Residue replacements in a nanobody directed at a kinase association domain

The target is a eukaryotic protein containing a calcium/calmodulin-dependent protein kinase II association domain.

Target sequence: MSPNNVETELIELNQKLLNGIAAGNYELYESLIDASITCFEPEAVGHLVEGHEFHKYYFDLPTSSNPVNTTMVRPHVRLLGEDAAVVCYARLTQTLDEDGAPTTAFCEETRVWQKVAGLWKNVHVHRSVN

Starting nanobody, numbered sequentially along the chain: QVQLVESGGGLVQAGGSLRLSCAASGRTSGILTMAWFRQAPGKEREFVAAVVLRVIPVYADSVKGRFTISRDNAKNTVFLQMNSLKPEDTAVYYCAAIRTIPPGGGGGSDLYWGQGTQVTVSS

The two are predicted to dock like this:
């Protein structure tokens, strides 16, 4: 498979992951991540978190039914041979607050993807906020 | 918006104790992590302690065994009990909070800072 096809596939998978997160779809999230995923999250304050169970806590929090749009701003894919890649982007999340007013959130994400048994899985994420 | 108000700073002799508190107000739903940082004159702000995900205490190595962090989740208030204080603990102590919008609600995280409270430890 050519590099452009793999890069397009990874951008599509990463967007699918972000859409699943935004929709609160834990089953989809779990299907795209490695069970031993490592994470730097702002909420964990400088500590490396291991495993997807850390994120299940977030998925169990109460949510709204407001529409959500998630965009990767200028995503970049760097292939690391045939079975690994880094995907970097700013993440823009657009939704409505409880008064129906539009809101926009930004963060920066770096995700490492690895082919595991022939399937791409997210194995690491670093998420920063300002 | 979230506002953080620190209190409990002051002047204390080496070996003494102080208890800091920080209360969050405003849009406090979703504050999963509250933390203390400190900044001594001429130095960069450094991490002291946090309650992560509402329940997990985390400490910088320099304060382990001397400081204890706790949180009242119903009041969104974090406390830092500082014992066996040393002159090198002298700093402005800042409260920080991270408000998280959960998955299904759009996601995202916002970082908020308090104005700081002075702690001075005399030799």
């Amino acid at each position: 498979m050519s590099p452009n096809n793999v890069e397009t596939e990874l951008i599509e998978l990463n967007q699918k992951l972000l859409n699943g997160i935004a929709a609160g779809n834990y089953e989809l999230y779990e299907s795209l991540i490695d069970a031993s995923i490592t994470c730097f999250e702002p909420e964990a304050v400088g500590h490396l978190v291991e495993g997807h169970e850390f994120h299940k806590y977030y998925f169990d929090l109460p949510t709204s039914s407001n529409p959500v749009n998630t965009t990767m701003v200028r995503p970049h894919v760097r292939l690391l041979g045939e079975d690994a890649a880094v995907v970097c982007y700013a993440r823009l999340t657009q939704t409505l607050d409880e008064d129906g007013a539009p809101t926009t959130a930004f963060c920066e994400e770096t995700r490492v993807w690895q082919k595991v048994a022939g399937l791409w899985k997210n194995v690491h994420v670093h998420r920063s906020v300002n | 918006q979230v506002q953080l108000v620190e209190s409990g700073g002051g002047l204390v002799q080496a070996g003494g104790s102080l208890r800091l508190s920080c209360a969050a107000s405003g849009r406090t739903s979703g504050i999963l992590t509250m933390a203390w940082f400190r900044q001594a004159p001429g130095k960069e702000r450094e991490f002291v302690a946090a309650v992560v995900l509402r329940v997990i205490p985390v400490y910088a190595d320099s304060v382990k065994g001397r400081f204890t962090i706790s949180r009242d989740n119903a009041k969104n208030t974090v406390f830092l009990q500082m014992n066996s204080l040393k002159p090198e603990d002298t700093a402005v102590y800042y409260c920080a909070a991270i408000r998280t919008i959960p998955p299904g609600g759009g996601g995202g995280s916002d970082l908020y800072w308090g104005q700081g409270t002075q702690v001075t430890v005399s030799s």

All structures here are computed, and every effect on binding is a prediction drawn from them, not a measurement.

1. A50Q+V52I+V58Q+G104T moves predicted binding downward from the starting design, which remains the baseline. In that design, CDR2 residues A50, V52 and V58 cover a target loop at E43, A44, V45 and H47, while G104 in CDR3 forms main-chain hydrogen bonds with target I21 and A22. The variant has no reliable modeled position on the target. Every replacement adds volume, so crowding is plausible, although no single one can be blamed.

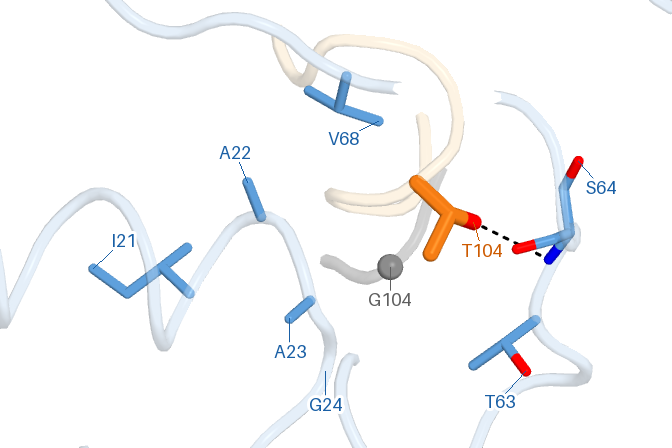
G104T beside target I21, A22 and T63, with the old side chain in gray, the new one in orange and target residues in blue. Throughout, dashed lines are the polar contacts of just the one model drawn; only those that persist from model to model count as bonds in the text.

2. For R54K+I98T+G104Y+G106Q, the predicted binding verdict is unfavorable. Binder I98 rests against target P42 and E43 in the baseline, and threonine offers less nonpolar surface there. R54 and G106 only graze the target, but large side chains at 104 and 106 could restrict the glycine-rich CDR3. These are inferences, since the variant cannot be placed with confidence.

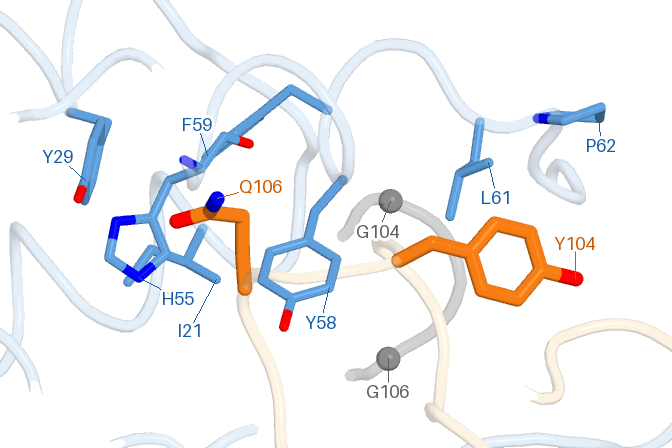
G106Q and G104Y superimposed on the baseline pose, near target I21, Y58 and F59.

3. The I98V+P103S+G106R+S109A variant is predicted to bind worse, and its contacts are uncertain. In the baseline, binder P103 lies against target I21, Y58 and F59, and S109 hydrogen-bonds to target E43 and R127. Serine lacks the nonpolar ring of proline, alanine lacks a hydroxyl, and arginine adds bulk and charge, but their effects cannot be separated.

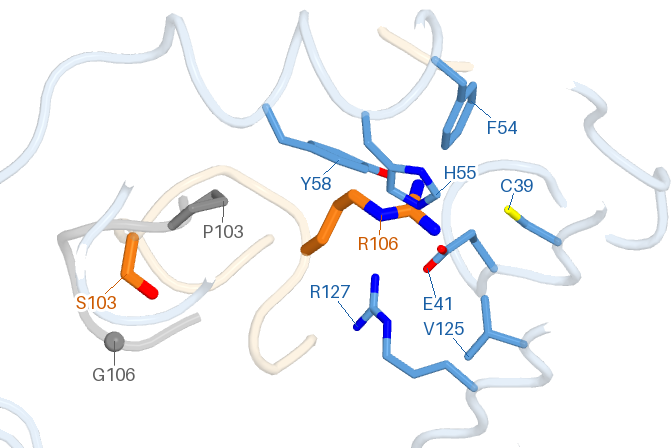
G106R and P103S overlaid on the baseline pose, with target E41, Y58 and R127.

4. With V52P+I98T+G104D+G108L, the direction of predicted binding is downward, and no dependable pose emerges. Binder V52 ordinarily sits on target E43, A44 and V45. Proline removes a backbone hydrogen-bond donor and might distort this part of CDR2. Meanwhile, CDR3 loses I98 and two glycines, including G108 at the edge of target R127, so either loop could be responsible.

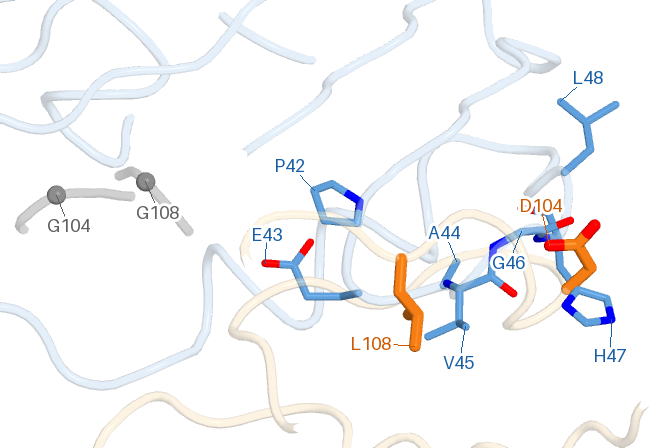
G104D and G108L placed on the baseline pose, alongside target residues P42 to L48.

5. The verdict on R54H+V58Y+P103W+G106R is neutral: predicted binding is about the same, and the baseline stands. In a shifted pose, binder H54 meets target Y57, binder Y58 keeps the contact with target H47, and W103 lies on target S64, away from the patch that proline occupied. R106 reaches target I21 and Y58 and forms a salt bridge with E41, but also approaches the positive target residues R91, R111 and R127. Elsewhere, binder R99 gains a salt bridge to target E98, while G104 loses its bond to target I21. Gains and costs appear to cancel.

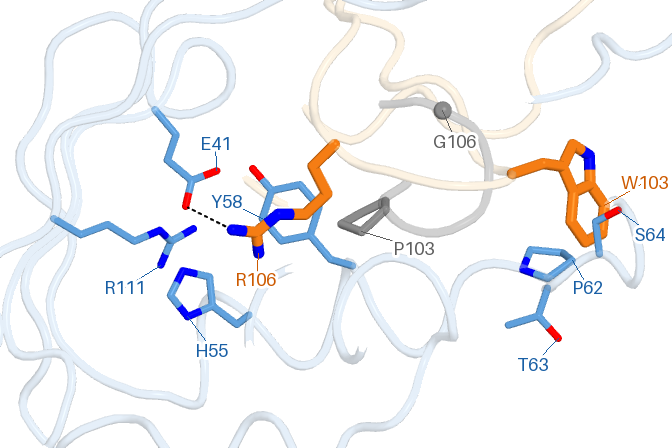
G106R and P103W near target E41, Y58, S64 and R111, with the old binder superimposed on the new pose.

6. For the T100S+P103G variant, the interface is expected to be weaker. Binder T100 hydrogen-bonds to target E43 and leans on E43 and Y58, while P103 also contacts target Y58. Serine keeps the hydroxyl but drops a methyl group, and glycine removes the proline ring. Reduced packing or a looser loop may explain the result, though no trustworthy pose confirms this.

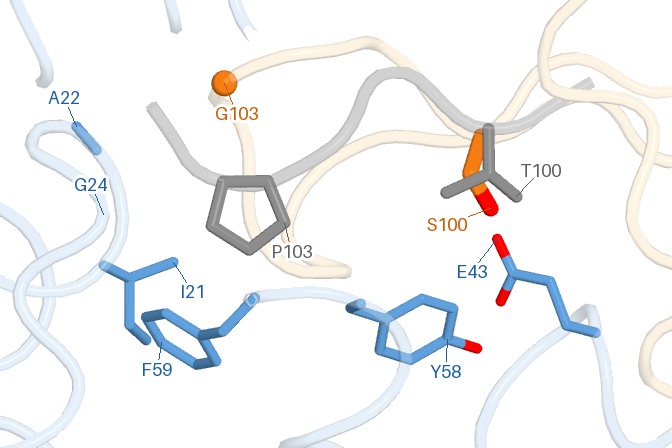
P103G and T100S mapped onto the baseline pose, beside target I21, E43, Y58 and F59.

7. V58L+I98W+T100G+P103I sends computed binding downward and leaves the binder's placement unresolved. Glycine cannot make the side-chain hydrogen bond between T100 and target E43, and tryptophan may be too large for the site of I98 beside target P42. The residues facing target H47 and F59 change as well, so the cause remains open.

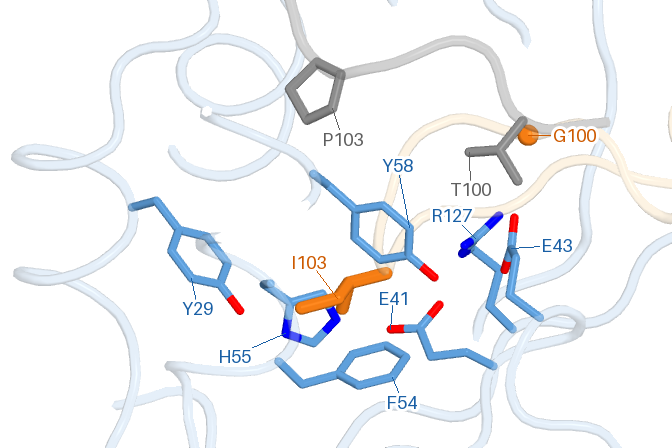
P103I and T100G overlaid on the baseline pose, among target E43, H55 and Y58.

8. Looking at L32W+P102Y, the predicted verdict is unfavorable. In the baseline, L32 in CDR1 nestles against Y57 and Y58 on a target helix, and P102 touches target L61. Both become large aromatics, and position 102 loses the backbone constraint of proline. The variant yields no convincing pose, so contacts cannot show which change matters.

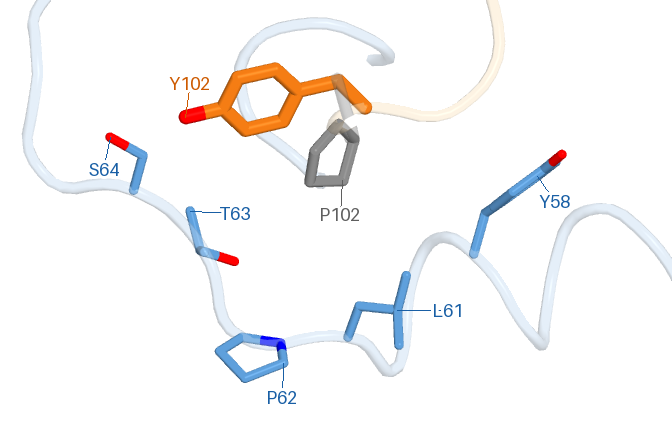
P102Y with target Y58, L61 and P62.

9. The V52H+V58H+P103F+G106N variant binds worse in the prediction, with no well-defined arrangement. Binder V52 and V58 supply compact nonpolar surfaces to the target loop between E43 and H47. The more polar histidine rings may suit it less well, although the added bulk at binder positions 103 and 106 is an equally possible cause.

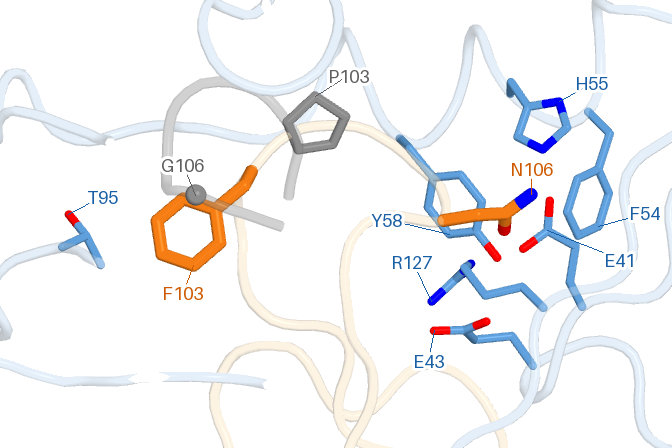
P103F and G106N superimposed on the baseline pose, near target F54, Y58 and R127.

10. For G104D+S109D, predicted binding again goes down. Binder S109 hydrogen-bonds to target E43 and R127, and an aspartate there might attract the arginine but repel the glutamate. D104 introduces a charge where the binder backbone runs close to target I21 and A22. The new contacts are too uncertain to test either explanation.

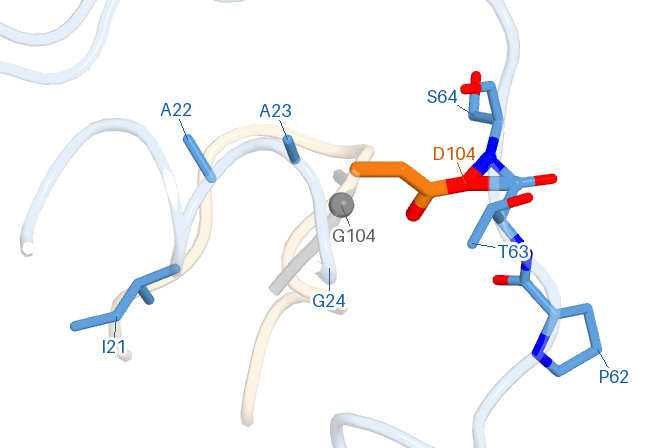
G104D beside target I21, A22, T63 and S64.

11. The computed verdict on R54K+T100S+P103Y+L111Y is unfavorable, and the variant lacks a credible pose. Binder R54 and L111 only brush target Y57 and V129, respectively, whereas T100 and P103 are closely engaged around target Y58. T100S also features in round 6, which hints that its methyl group is useful, but both rounds replace P103 too.

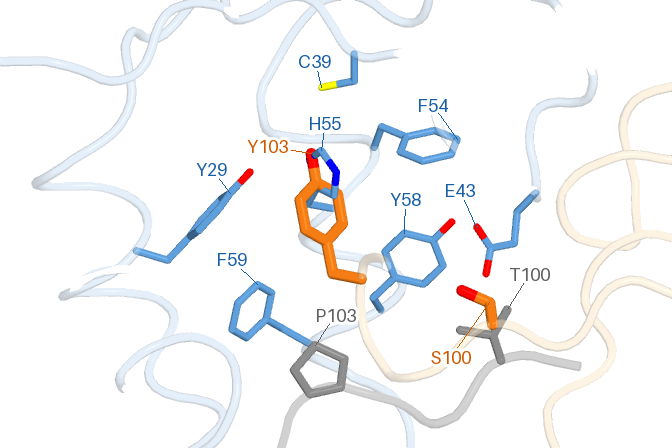
P103Y and T100S set on the baseline pose, with target E43, Y58 and F59.

12. For the R54F+T100H+G104W+G105D variant, the modeled interface binds worse. It gives up the threonine hydroxyl that bonds to target E43, and places a bulky ring and a charge where binder glycines pass target A22. That stretch of CDR3 may need to stay small or flexible, but the variant's own geometry is undetermined.

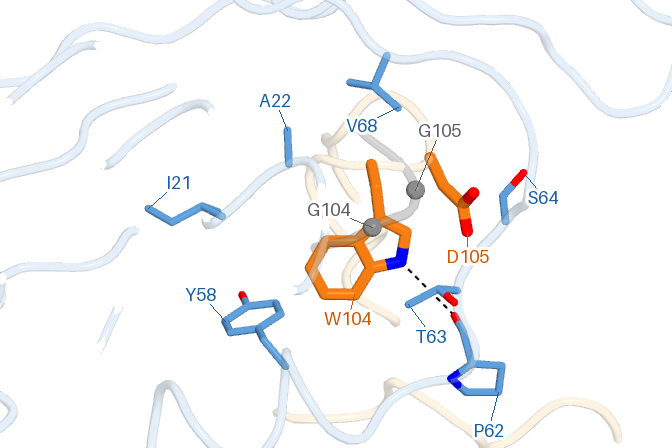
G104W and G105D near target I21, A22, T63 and V68.

13. A50S+G105K lowers predicted binding, again without a secure pose. Binder A50 presents a methyl group to target V45, and serine adds polarity to this nonpolar contact. G105 skims target A22, T63, V68 and T95, where a long, charged lysine may be hard to accommodate. Either replacement could account for the loss.

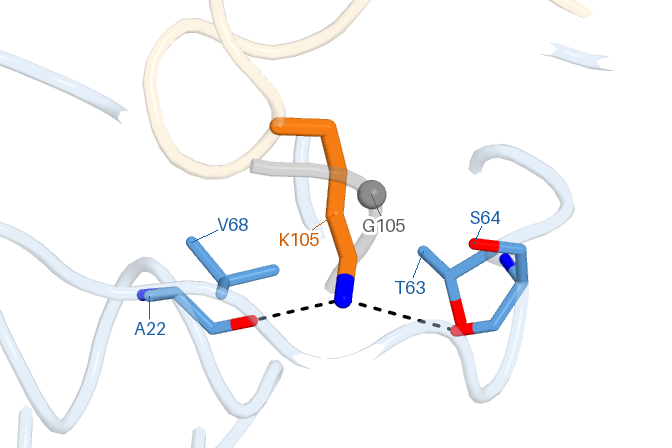
G105K among target A22, T63, S64 and V68.

14. Looking at V52L+L53Y+R54G+I98V, the predicted verdict is strongly favorable, and all four replacements enter the baseline. Binder L53 touches target F54 and Y57, whereas Y53 fits against target E43, A44, V49, F54 and H55 and hydrogen-bonds to E41. Tyrosine seems suited to this site because it combines a broad ring with a polar tip. L52 now rests on target A44 and H47, and V98 retains contact with target E43. G54 still only grazes target Y57, but its flexibility may help binder V55 and I56 settle onto target F54. The gain comes even though P103 and G104 lose contact with target I21. Y53 offers the clearest rationale, but its contribution is not isolated.

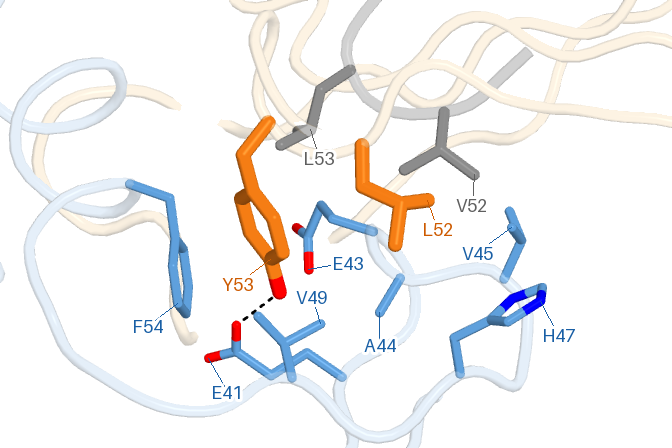
L53Y and V52L with target E41, A44, H47, V49 and F54.

15. The L32W+V98I+P103R+G107K variant is predicted to bind far worse than the new baseline. W32 and I98 keep the partners of their predecessors, and R103 adds hydrogen bonds with target Y58 and S64. However, G107 skirts target R91, T93 and R127, whereas K107 merely brushes target A105. Binder L52 also leaves target H47, and framework N73 leaves target Y57. These modest losses do not fully explain so large a decline, and the added hydrogen bonds do not prevent it.

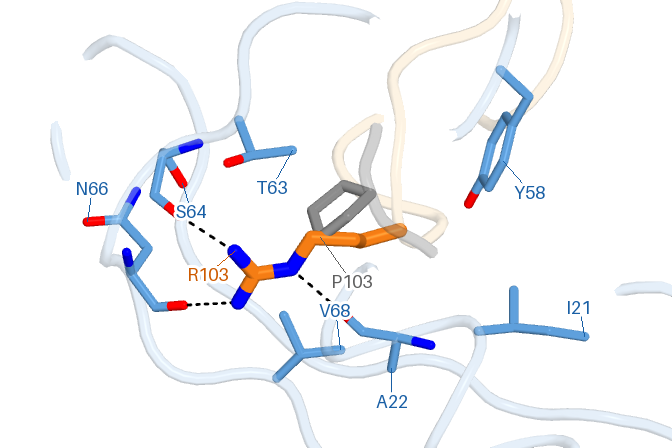
P103R beside target A22, Y58, T63 and S64.

16. T33R+A50H drives predicted binding sharply downward. Binder T33 sits against target E43 and hydrogen-bonds to its backbone, while A50 lies just within reach of target V45. Arginine and histidine probably demand more room than this closely approached loop allows, although there is no reliable variant pose to show it.

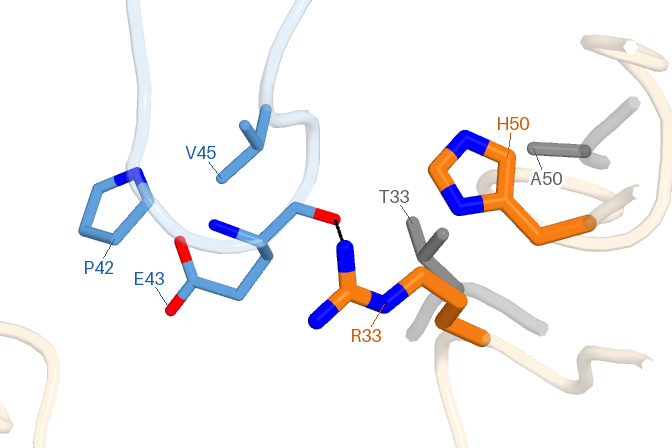
T33R and A50H facing target P42, E43 and V45.

17. For R99K+S109V, the predicted verdict is favorable, and both replacements are carried forward. K99 preserves the salt bridge that R99 makes with target E98. V109 gives up serine's hydrogen bond to target E43 but lies against both P42 and E43, suggesting that nonpolar packing can compensate here. Binder T33, P102 and P103 also gain contacts with target V45, A105 and D97, respectively. The credit belongs to the pair.

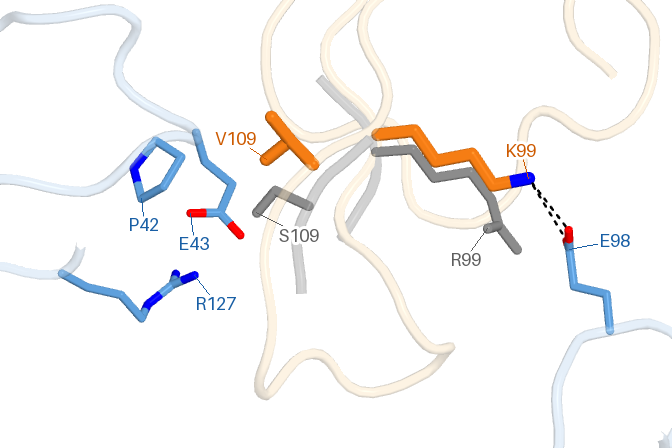
S109V and R99K with target P42, E43, E98 and R127.

18. The Y53L+I56L+G107P+V109A variant is expected to bind far worse, and the baseline is retained. Leucine at 53 cannot hydrogen-bond to target E41, I56L reshapes a contact with target F54, and alanine offers less surface to target P42 and E43. Proline may also disturb the hydrogen bond between the G107 backbone and target R127. Without a dependable pose, these possible costs cannot be ranked.

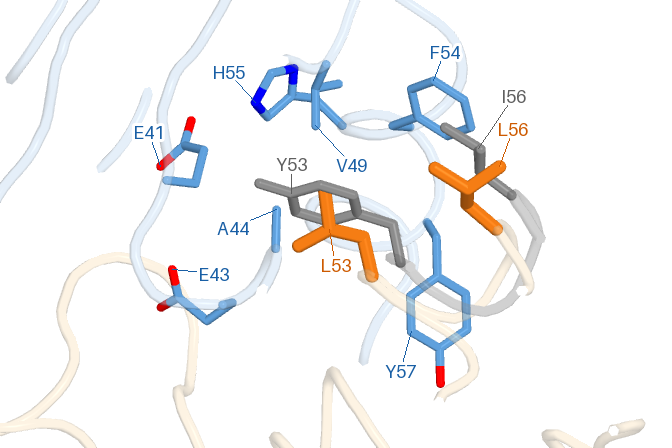
Y53L and I56L near target E41, V49, F54 and H55.

The best design is the baseline set in round 17, which carries V52L+L53Y+R54G+I98V+R99K+S109V. It is predicted to bind far better than the starting nanobody, and its interface is modeled with moderate confidence.

Final sequence: QVQLVESGGGLVQAGGSLRLSCAASGRTSGILTMAWFRQAPGKEREFVAAVLYGVIPVYADSVKGRFTISRDNAKNTVFLQMNSLKPEDTAVYYCAAVKTIPPGGGGGVDLYWGQGTQVTVSS

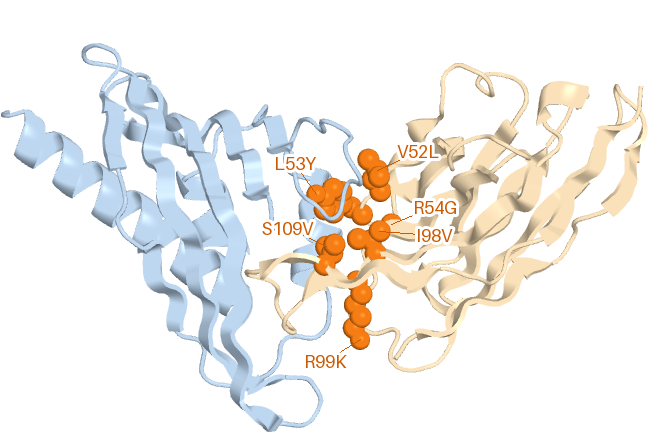
The whole final complex, with the target in pale blue, the binder in pale orange and side chains that differ from the start as orange spheres.

The predictions favor a binder that closely covers the target loop from E41 to V49 and the helix bearing F54, H55, Y57 and Y58. In CDR2, the preferred combination has tyrosine at 53, packing between loop and helix and bonding to target E41, flanked by leucine at 52 and glycine at 54. Aliphatic residues at binder positions 55 and 56 cover target F54, while V58 meets target H47 and L32 meets the helix tyrosines. Around target E43, the predictions favor compact side chains: threonines at 33 and 100 for hydrogen bonding, and valines at 98 and 109 for packing. The positive binder residues K99 and R27 complement target E98 and D99.

The predictions also favor keeping the CDR3 glycines, of which G104, G106 and G107 bond through their backbones to target Y58, T93 and R127. They argue against bulk at binder positions 33 and 50, loss of Y53 or T100, and large or acidic residues in the glycine stretch. Because every round combines replacements, these preferences apply more securely to the combinations than to any single residue.